Researcher: A binder at this site has to cover a helix and the edge of a neighbouring strand, where charged side chains lie among aromatic and aliphatic ones. How can a nanobody suit both? The target is a cystatin domain-containing protein from Guillardia theta.

Target sequence: MMTGGAGAEQNVTAEEKSIVEKVWPEVLKQRQKEYVSYEPKTFKAQVVAGMNYFVKVMAKTASGEECFVLKIYKPLPHMGSDLQLSGIKESSASDAIEHF

Starting nanobody: EVQLVESGGGLVQAGGSLRLSCAASGFTVSDHTMYWYRQAPGKEREWVAAITSDGVLTYADSVKGRFTISRDNSKNTVYLQMNSLKPEDTAVYYCNVRLLNSSGIGVAYWGQGTQVTVSS

A model of the two together, with the target as the first chain:
């Protein structure tokens, strides 16, 4: 399987924060739990037919903290406008973002 | 300054319907993902439904097909239409938004809740 090139890992901007906010209900649905808070931290973007965003998020539950990377597909404008949560991978604050 | 005020709860017979409202101030509902949660006595608060700024609707499995979330942007208000109510839907229902503060942390804001009681 070929993947497109990806940029360097960067701190999130307003764009990635908005993207995470829009997919957050799907994160809740897939993980089947509640979070007290979440904080998008860093991301990588990968050019495909559209864009894959890999966004590292630190999130708190009532009992502790979790760190995971969200894979979010943003299609090209003419193909639709709906963001798709393509995957969630466990991570840590110190781990680099890797594609998946 | 951020406020969420729920209304429309009450006592209803099983099989009945209610529409809840969440009037928001201090932010624009259409710019954010808005949530409904509920909490039954002795249980953890649970997510029920969400509507994103792009209008994407998501529901918990327990309410899918019976509840509909919507919004009226001109009134800065979110709704939850609850049909085919069951005694298990008895709970306090809360409206919720998560807004990023200046440090980039999503801070949850909750309303006071509105009681829904479904009798058999």
């Amino acid at each position: 399987m070929m993947t497109g090139g990806a940029g360097a890992e960067q701190n999130v901007t307003a764009e990635e924060k908005s993207i995470v906010e829009k997919v957050w209900p799907e994160v809740l649905k897939q993980r089947q739990k509640e979070y007290v808070s979440y904080e998008p931290k860093t991301f990588k973007a990968q050019v495909v037919a559209g864009m894959n965003y890999f966004v590292k998020v630190m999130a708190k539950t009532a009992s502790g903290e979790e760190c995971f990377v969200l894979k979010i597909y943003k299609p090209l404008p003419h193909m639709g406008s709906d963001l798709q949560l393509s995957g969630i991978k466990e991570s840590s604050a110190s781990d680099a973002i890797e594609h998946f | 300054e951020v406020q969420l005020v729920e209304s429309g709860g009450g006592l209803v017979q099983a099989g009945g319907s209610l529409r809840l409202s969440c009037a928001a101030s201090g932010f624009t509902v259409s710019d954010h993902t808005m949530y409904w949660y509920r909490q039954a006595p002795g249980k953890e608060r649970e997510w029920v439904a969400a509507i994103t700024s792009d209008g994407v609707l998501t529901y918990a499995d327990s309410v899918k097909g019976r509840f509909t979330i919507s919004r009226d942007n001109s009134k800065n208000t979110v709704y939850l239409q609850m049909n085919s109510l069951k005694p298990e839907d008895t709970a306090v229902y809360y409206c919720n938004v998560r807004l990023l503060n200046s440090s980039g942390i999503g801070v949850a804001y909750w309303g006071q809740g509105t009681q829904v009681t479904v009798s058999s």

Modeller: The structures and outcomes here come from a structural model, so they are plausible but unverified predictions. Numbering runs sequentially along each chain, without an antibody scheme. Initially, the binder's CDR1, CDR2 and framework cover the target helix around E21, P25 and L28, while CDR3 reaches the strand at Y38. Each round is compared with the best design so far, the reference.

Researcher: Would Y to H at position 35, in CDR1, make a stronger or a weaker candidate?

Modeller: Weaker, the model suggests. The tyrosine lies against target P25 and L28, whereas histidine reaches only P25. Binder Y37 also loses its hydrogen bond to target E34. A smaller, more polar ring probably covers this nonpolar patch less well.

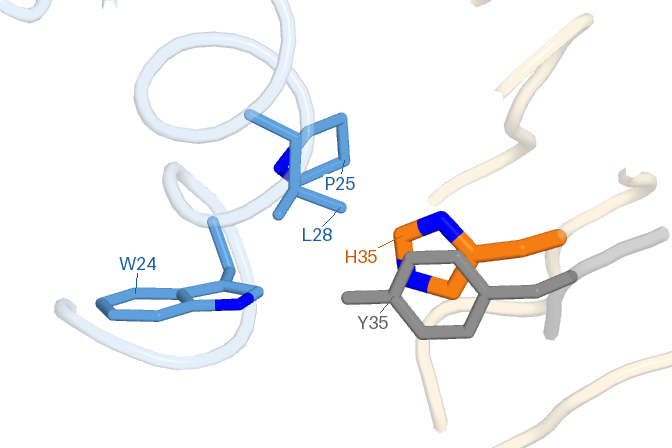
Y to H at position 35 near target W24, P25 and L28, with the old side chain gray, the new one orange and target residues blue. These views use one predicted model apiece and draw its polar contacts as dashes; some don't hold up in repeat predictions, and the text doesn't count them.

Researcher: Is Y to N at position 35, with T to R at 58 in CDR2, predicted to bind more strongly?

Modeller: No, it appears to bind far more weakly. Both original residues touch target P25, but the variant cannot be placed reliably, so its contacts are unknown. Losing the ring may hurt again, though the two changes cannot be separated.

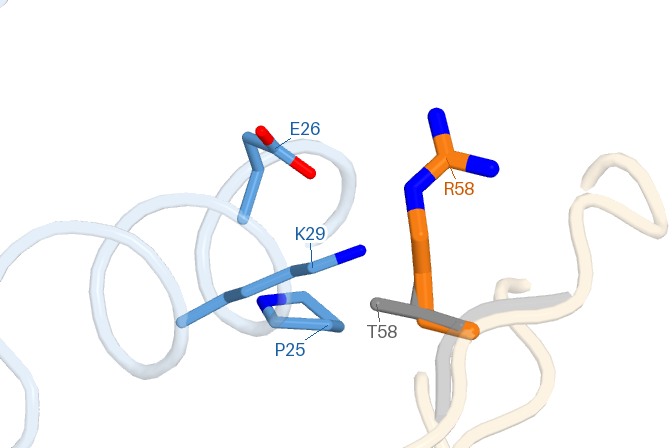
T to R at position 58, laid onto the earlier design's pose, near target P25, E26 and K29.

Researcher: Do T to V at position 33 in CDR1 and R to F at 98 in CDR3 push affinity up or down?

Modeller: Up, by a large predicted margin. Valine gives up threonine's hydrogen bonds to target E21 but rests against E21 and P25. Phenylalanine trades arginine's hydrogen bond to the target Y35 backbone for contact with target Y35 and Y38. Binder A108 also gains a backbone hydrogen bond with target V36, and binder R45 a salt bridge with target E34. Nonpolar surface may suit these spots better, though neither change can take sole credit. Both enter the reference.

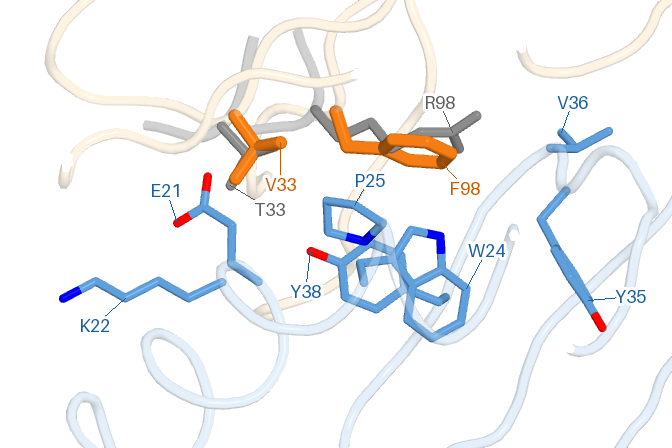
T to V at position 33 and R to F at 98, with target E21, P25, Y35 and Y38.

Researcher: Does Y to E at position 59 in CDR2, with G to K at 106 in CDR3, bring about stronger binding?

Modeller: Yes, stronger binding is predicted, and both are kept. Position 59 only grazes target K29 either way. Lysine retains glycine's backbone hydrogen bond with target Y38, leans against that residue and forms a salt bridge with target E21, which loses its hydrogen bond to binder H32. The contacts point toward position 106, without isolating it.

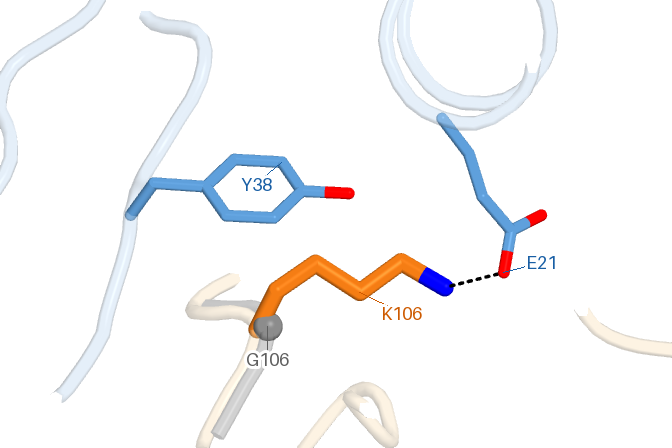
G to K at position 106, with target E21 and Y38.

Researcher: How would you describe the impact of V to M at position 33 with F to Y at 98?

Modeller: Strongly negative, most likely. Methionine adds target K22 to valine's contacts, but binder Y35 loses touch with target P25. The new tyrosine hydrogen-bonds to the target Y35 backbone and keeps Y38, while losing its snug fit against target Y35 and S37. The longer methionine may crowd the helix, but either change could be responsible.

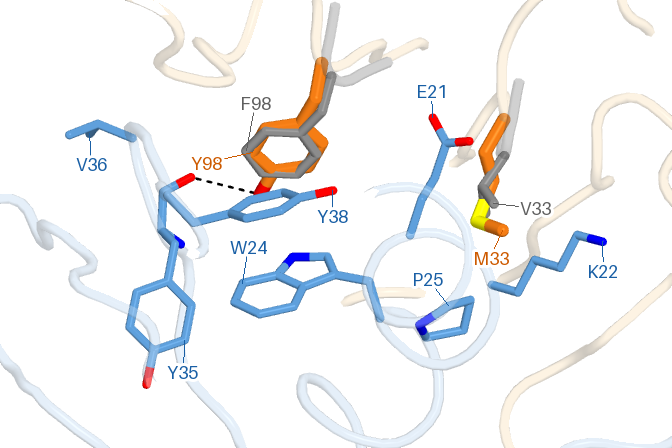
V to M at position 33 and F to Y at 98, with target K22, P25, Y35 and Y38.

Researcher: Is the binder worse than the reference after A to Y at position 50, in CDR2?

Modeller: Yes, it is expected to bind worse. Both residues touch target P25, but with tyrosine, binder W47 loses target L28 and binder Y37 loses target E34. The bulky ring probably pushes its neighbours away from the target.

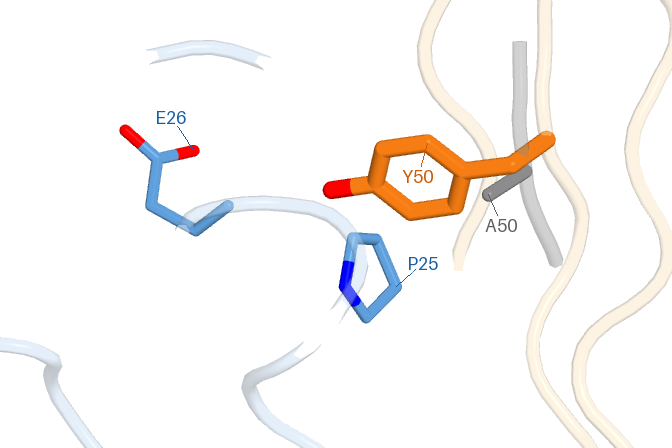
A to Y at position 50, beside target P25 and E26.

Researcher: Would T to D at position 52 with D to E at 54, both in CDR2, give a stronger or a weaker candidate?

Modeller: Weaker, by prediction. Position 52 makes little contact before or after. Glutamate preserves aspartate's salt bridge with target K22 but no longer nestles against it. Adjacent acids might repel each other, though the contacts offer no firm explanation.

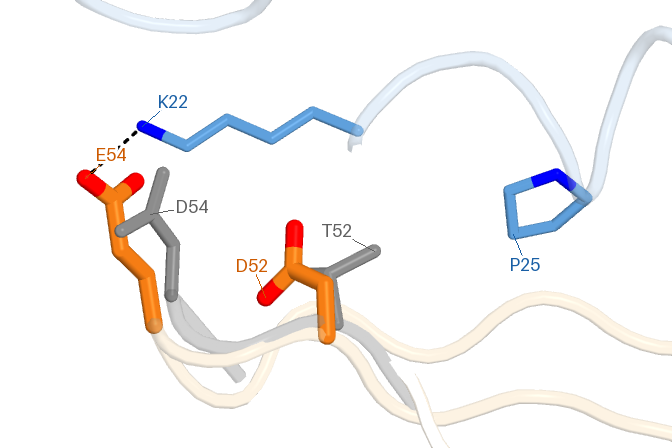
T to D at position 52 and D to E at 54, near target K22 and P25.

Researcher: Is K to F at position 106 predicted to bind more strongly?

Modeller: Yes, it appears to, and it becomes the reference. The salt bridge with target E21 goes, but the backbone hydrogen bond with Y38 stays, and the ring settles among target K17, E21, Y38 and P40. Binder L100 also regains contact with target K17. Charged residues have nonpolar stems, and covering them seems worth more here than an exposed ion pair.

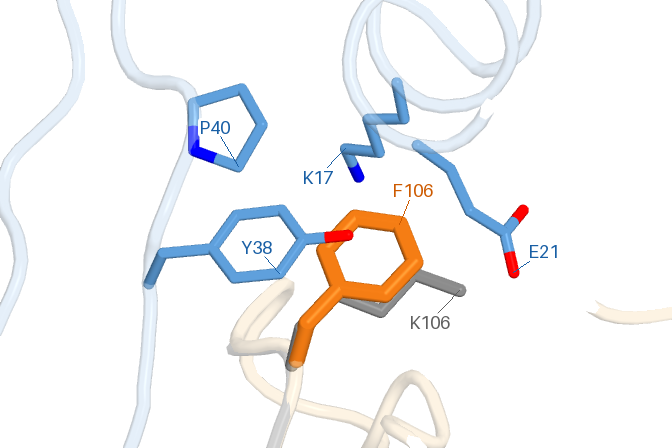
K to F at position 106, among target K17, E21, Y38 and P40.

Researcher: Does F to Y at position 98, alone, push affinity up or down?

Modeller: Neither direction, the model suggests, so phenylalanine stays. In this reference it touches target W24, Y35 and Y38. Tyrosine loses W24 but adds a hydrogen bond to the target Y35 backbone, apparently an even trade. That casts suspicion on methionine 33 in the earlier pair, although the reference has since changed.

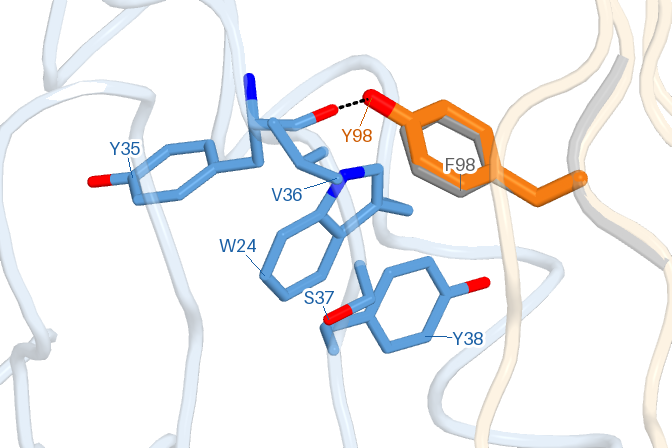
F to Y at position 98, with target W24, Y35 and Y38.

Researcher: Does F to Y at position 106 bring about stronger binding?

Modeller: No; predicted binding matches the reference, which stands. Tyrosine keeps the ring's contacts and adds a hydrogen bond to the target K17 backbone. That bond may only repay the cost of taking the hydroxyl out of water.

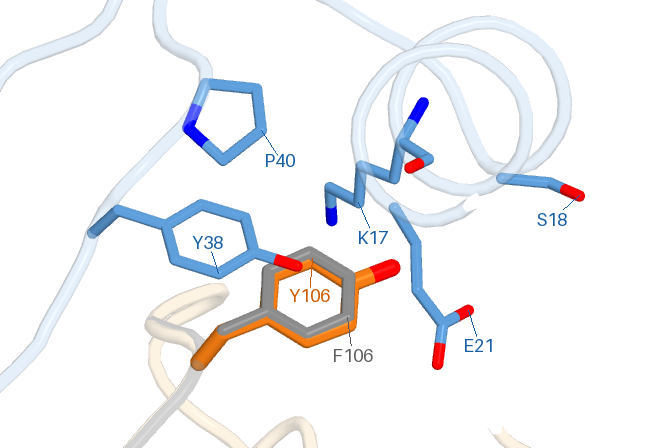
F to Y at position 106, with target K17, E21, Y38 and P40.

Researcher: What is the impact of F to I at position 98 with L to W at 100, also in CDR3?

Modeller: Very negative, most likely. Isoleucine retains target Y38 but loses W24 and Y35. Tryptophan keeps leucine's contact with target K17 and adds A14, while binder A108 no longer rests against target V36. Branching at 98 or bulk at 100 could disturb the loop's fit.

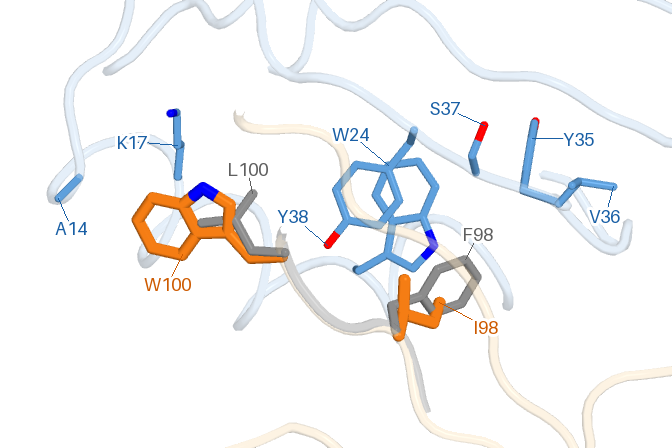
F to I at position 98 and L to W at 100, with target A14, K17, W24, Y35 and Y38.

Researcher: Is the binder worse after T to D at position 58?

Modeller: No, it is predicted to bind about the same, so threonine remains. Aspartate gives up contact with target P25 and forms a salt bridge with K29, but also approaches the negative target E26. Attraction and repulsion may roughly cancel.

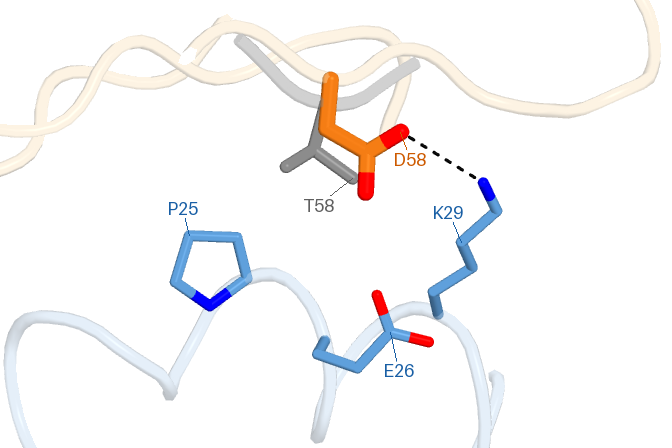
T to D at position 58, near target P25, E26 and K29.

Researcher: Would F to H at position 98 make a stronger or a weaker candidate?

Modeller: Neither; it seems equivalent in the model and is not adopted. Histidine loses target W24 and Y35 and keeps only Y38, just as isoleucine does, so those losses alone cannot explain that variant's decline. A flat ring against Y38 may be enough.

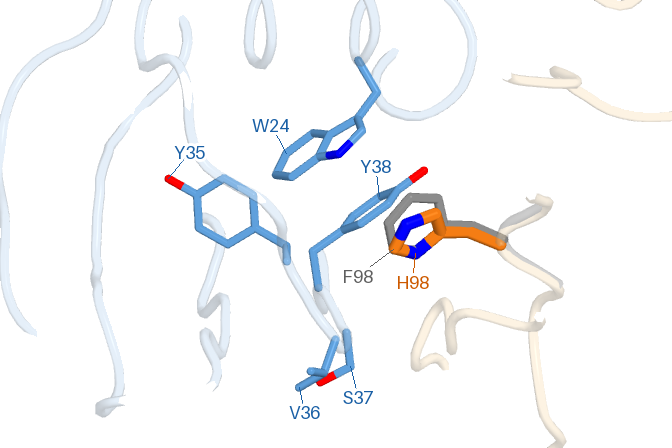
F to H at position 98, with target W24, Y35 and Y38.

Researcher: Is D to Y at position 54 predicted to bind more strongly?

Modeller: No, it appears comparable, and aspartate stays. Tyrosine still lies against target K22 but cannot form the salt bridge, which suggests that this charge pair contributes little.

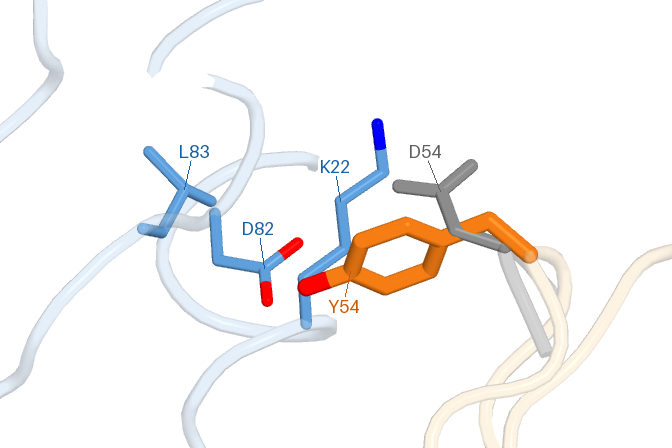
D to Y at position 54, near target K22, D82 and L83.

Researcher: Do A to D at position 50 and F to W at 98 push affinity up or down?

Modeller: Down, according to the prediction. Tryptophan adds target V36 and S37 to phenylalanine's contacts, and aspartate still touches P25. However, binder V33, Y37 and W47 lose their contacts with target E21, E34 and L28, respectively. A charge against proline or an oversized ring could each unsettle the interface.

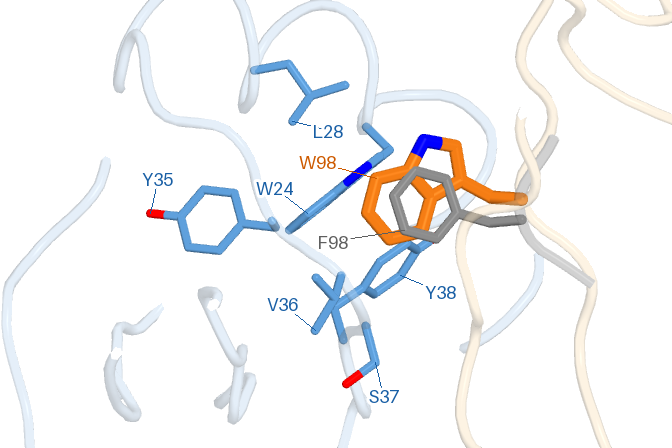
F to W at position 98, with target W24, Y35, V36, S37 and Y38.

Researcher: Does D to S at position 54 bring about stronger binding?

Modeller: No; modelled binding matches the reference, which is retained. Serine makes no lasting contact with the target, so both the salt bridge and the contact with K22 seem dispensable.

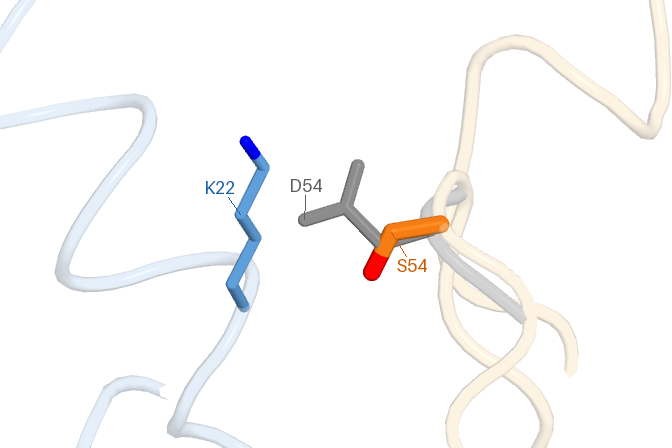
D to S at position 54, near target K22.

Researcher: Which design is best overall, and what does this target want?

Modeller: The best carries V33, E59, F98 and F106. It is predicted to bind far better than the start, with a confidently modelled interface.

Final nanobody: EVQLVESGGGLVQAGGSLRLSCAASGFTVSDHVMYWYRQAPGKEREWVAAITSDGVLTEADSVKGRFTISRDNSKNTVYLQMNSLKPEDTAVYYCNVFLLNSSGIFVAYWGQGTQVTVSS

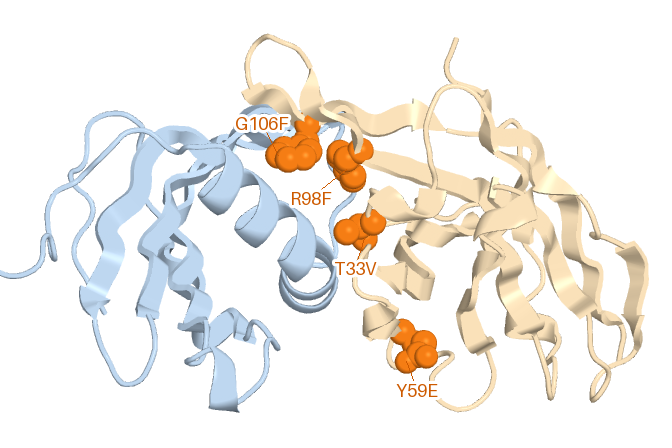
The final complex, with the target pale blue, the binder pale orange and side chains differing from the start as orange spheres.

Modeller: The predictions favor two rings in CDR3. At binder position 106, phenylalanine or tyrosine fits among target K17, E21, Y38 and P40. At 98, phenylalanine, tyrosine or histidine serves against target Y38. Backbone hydrogen bonds from binder 106 and 108 hold the target strand at Y38 and V36.

Over the target helix at P25 and L28, they favor keeping binder Y35, with compact V33 and A50 nearby. Binder position 54 is tolerant, and 58 accepts threonine or aspartate. Avoid a smaller polar residue at 35 or a bulky one at 50. Be wary of methionine at 33, aspartate at 50 or 52, and tryptophan at 98 or 100, though these appear only in paired changes. Overall, the predictions reward well-fitted nonpolar contact more than added salt bridges or side-chain hydrogen bonds.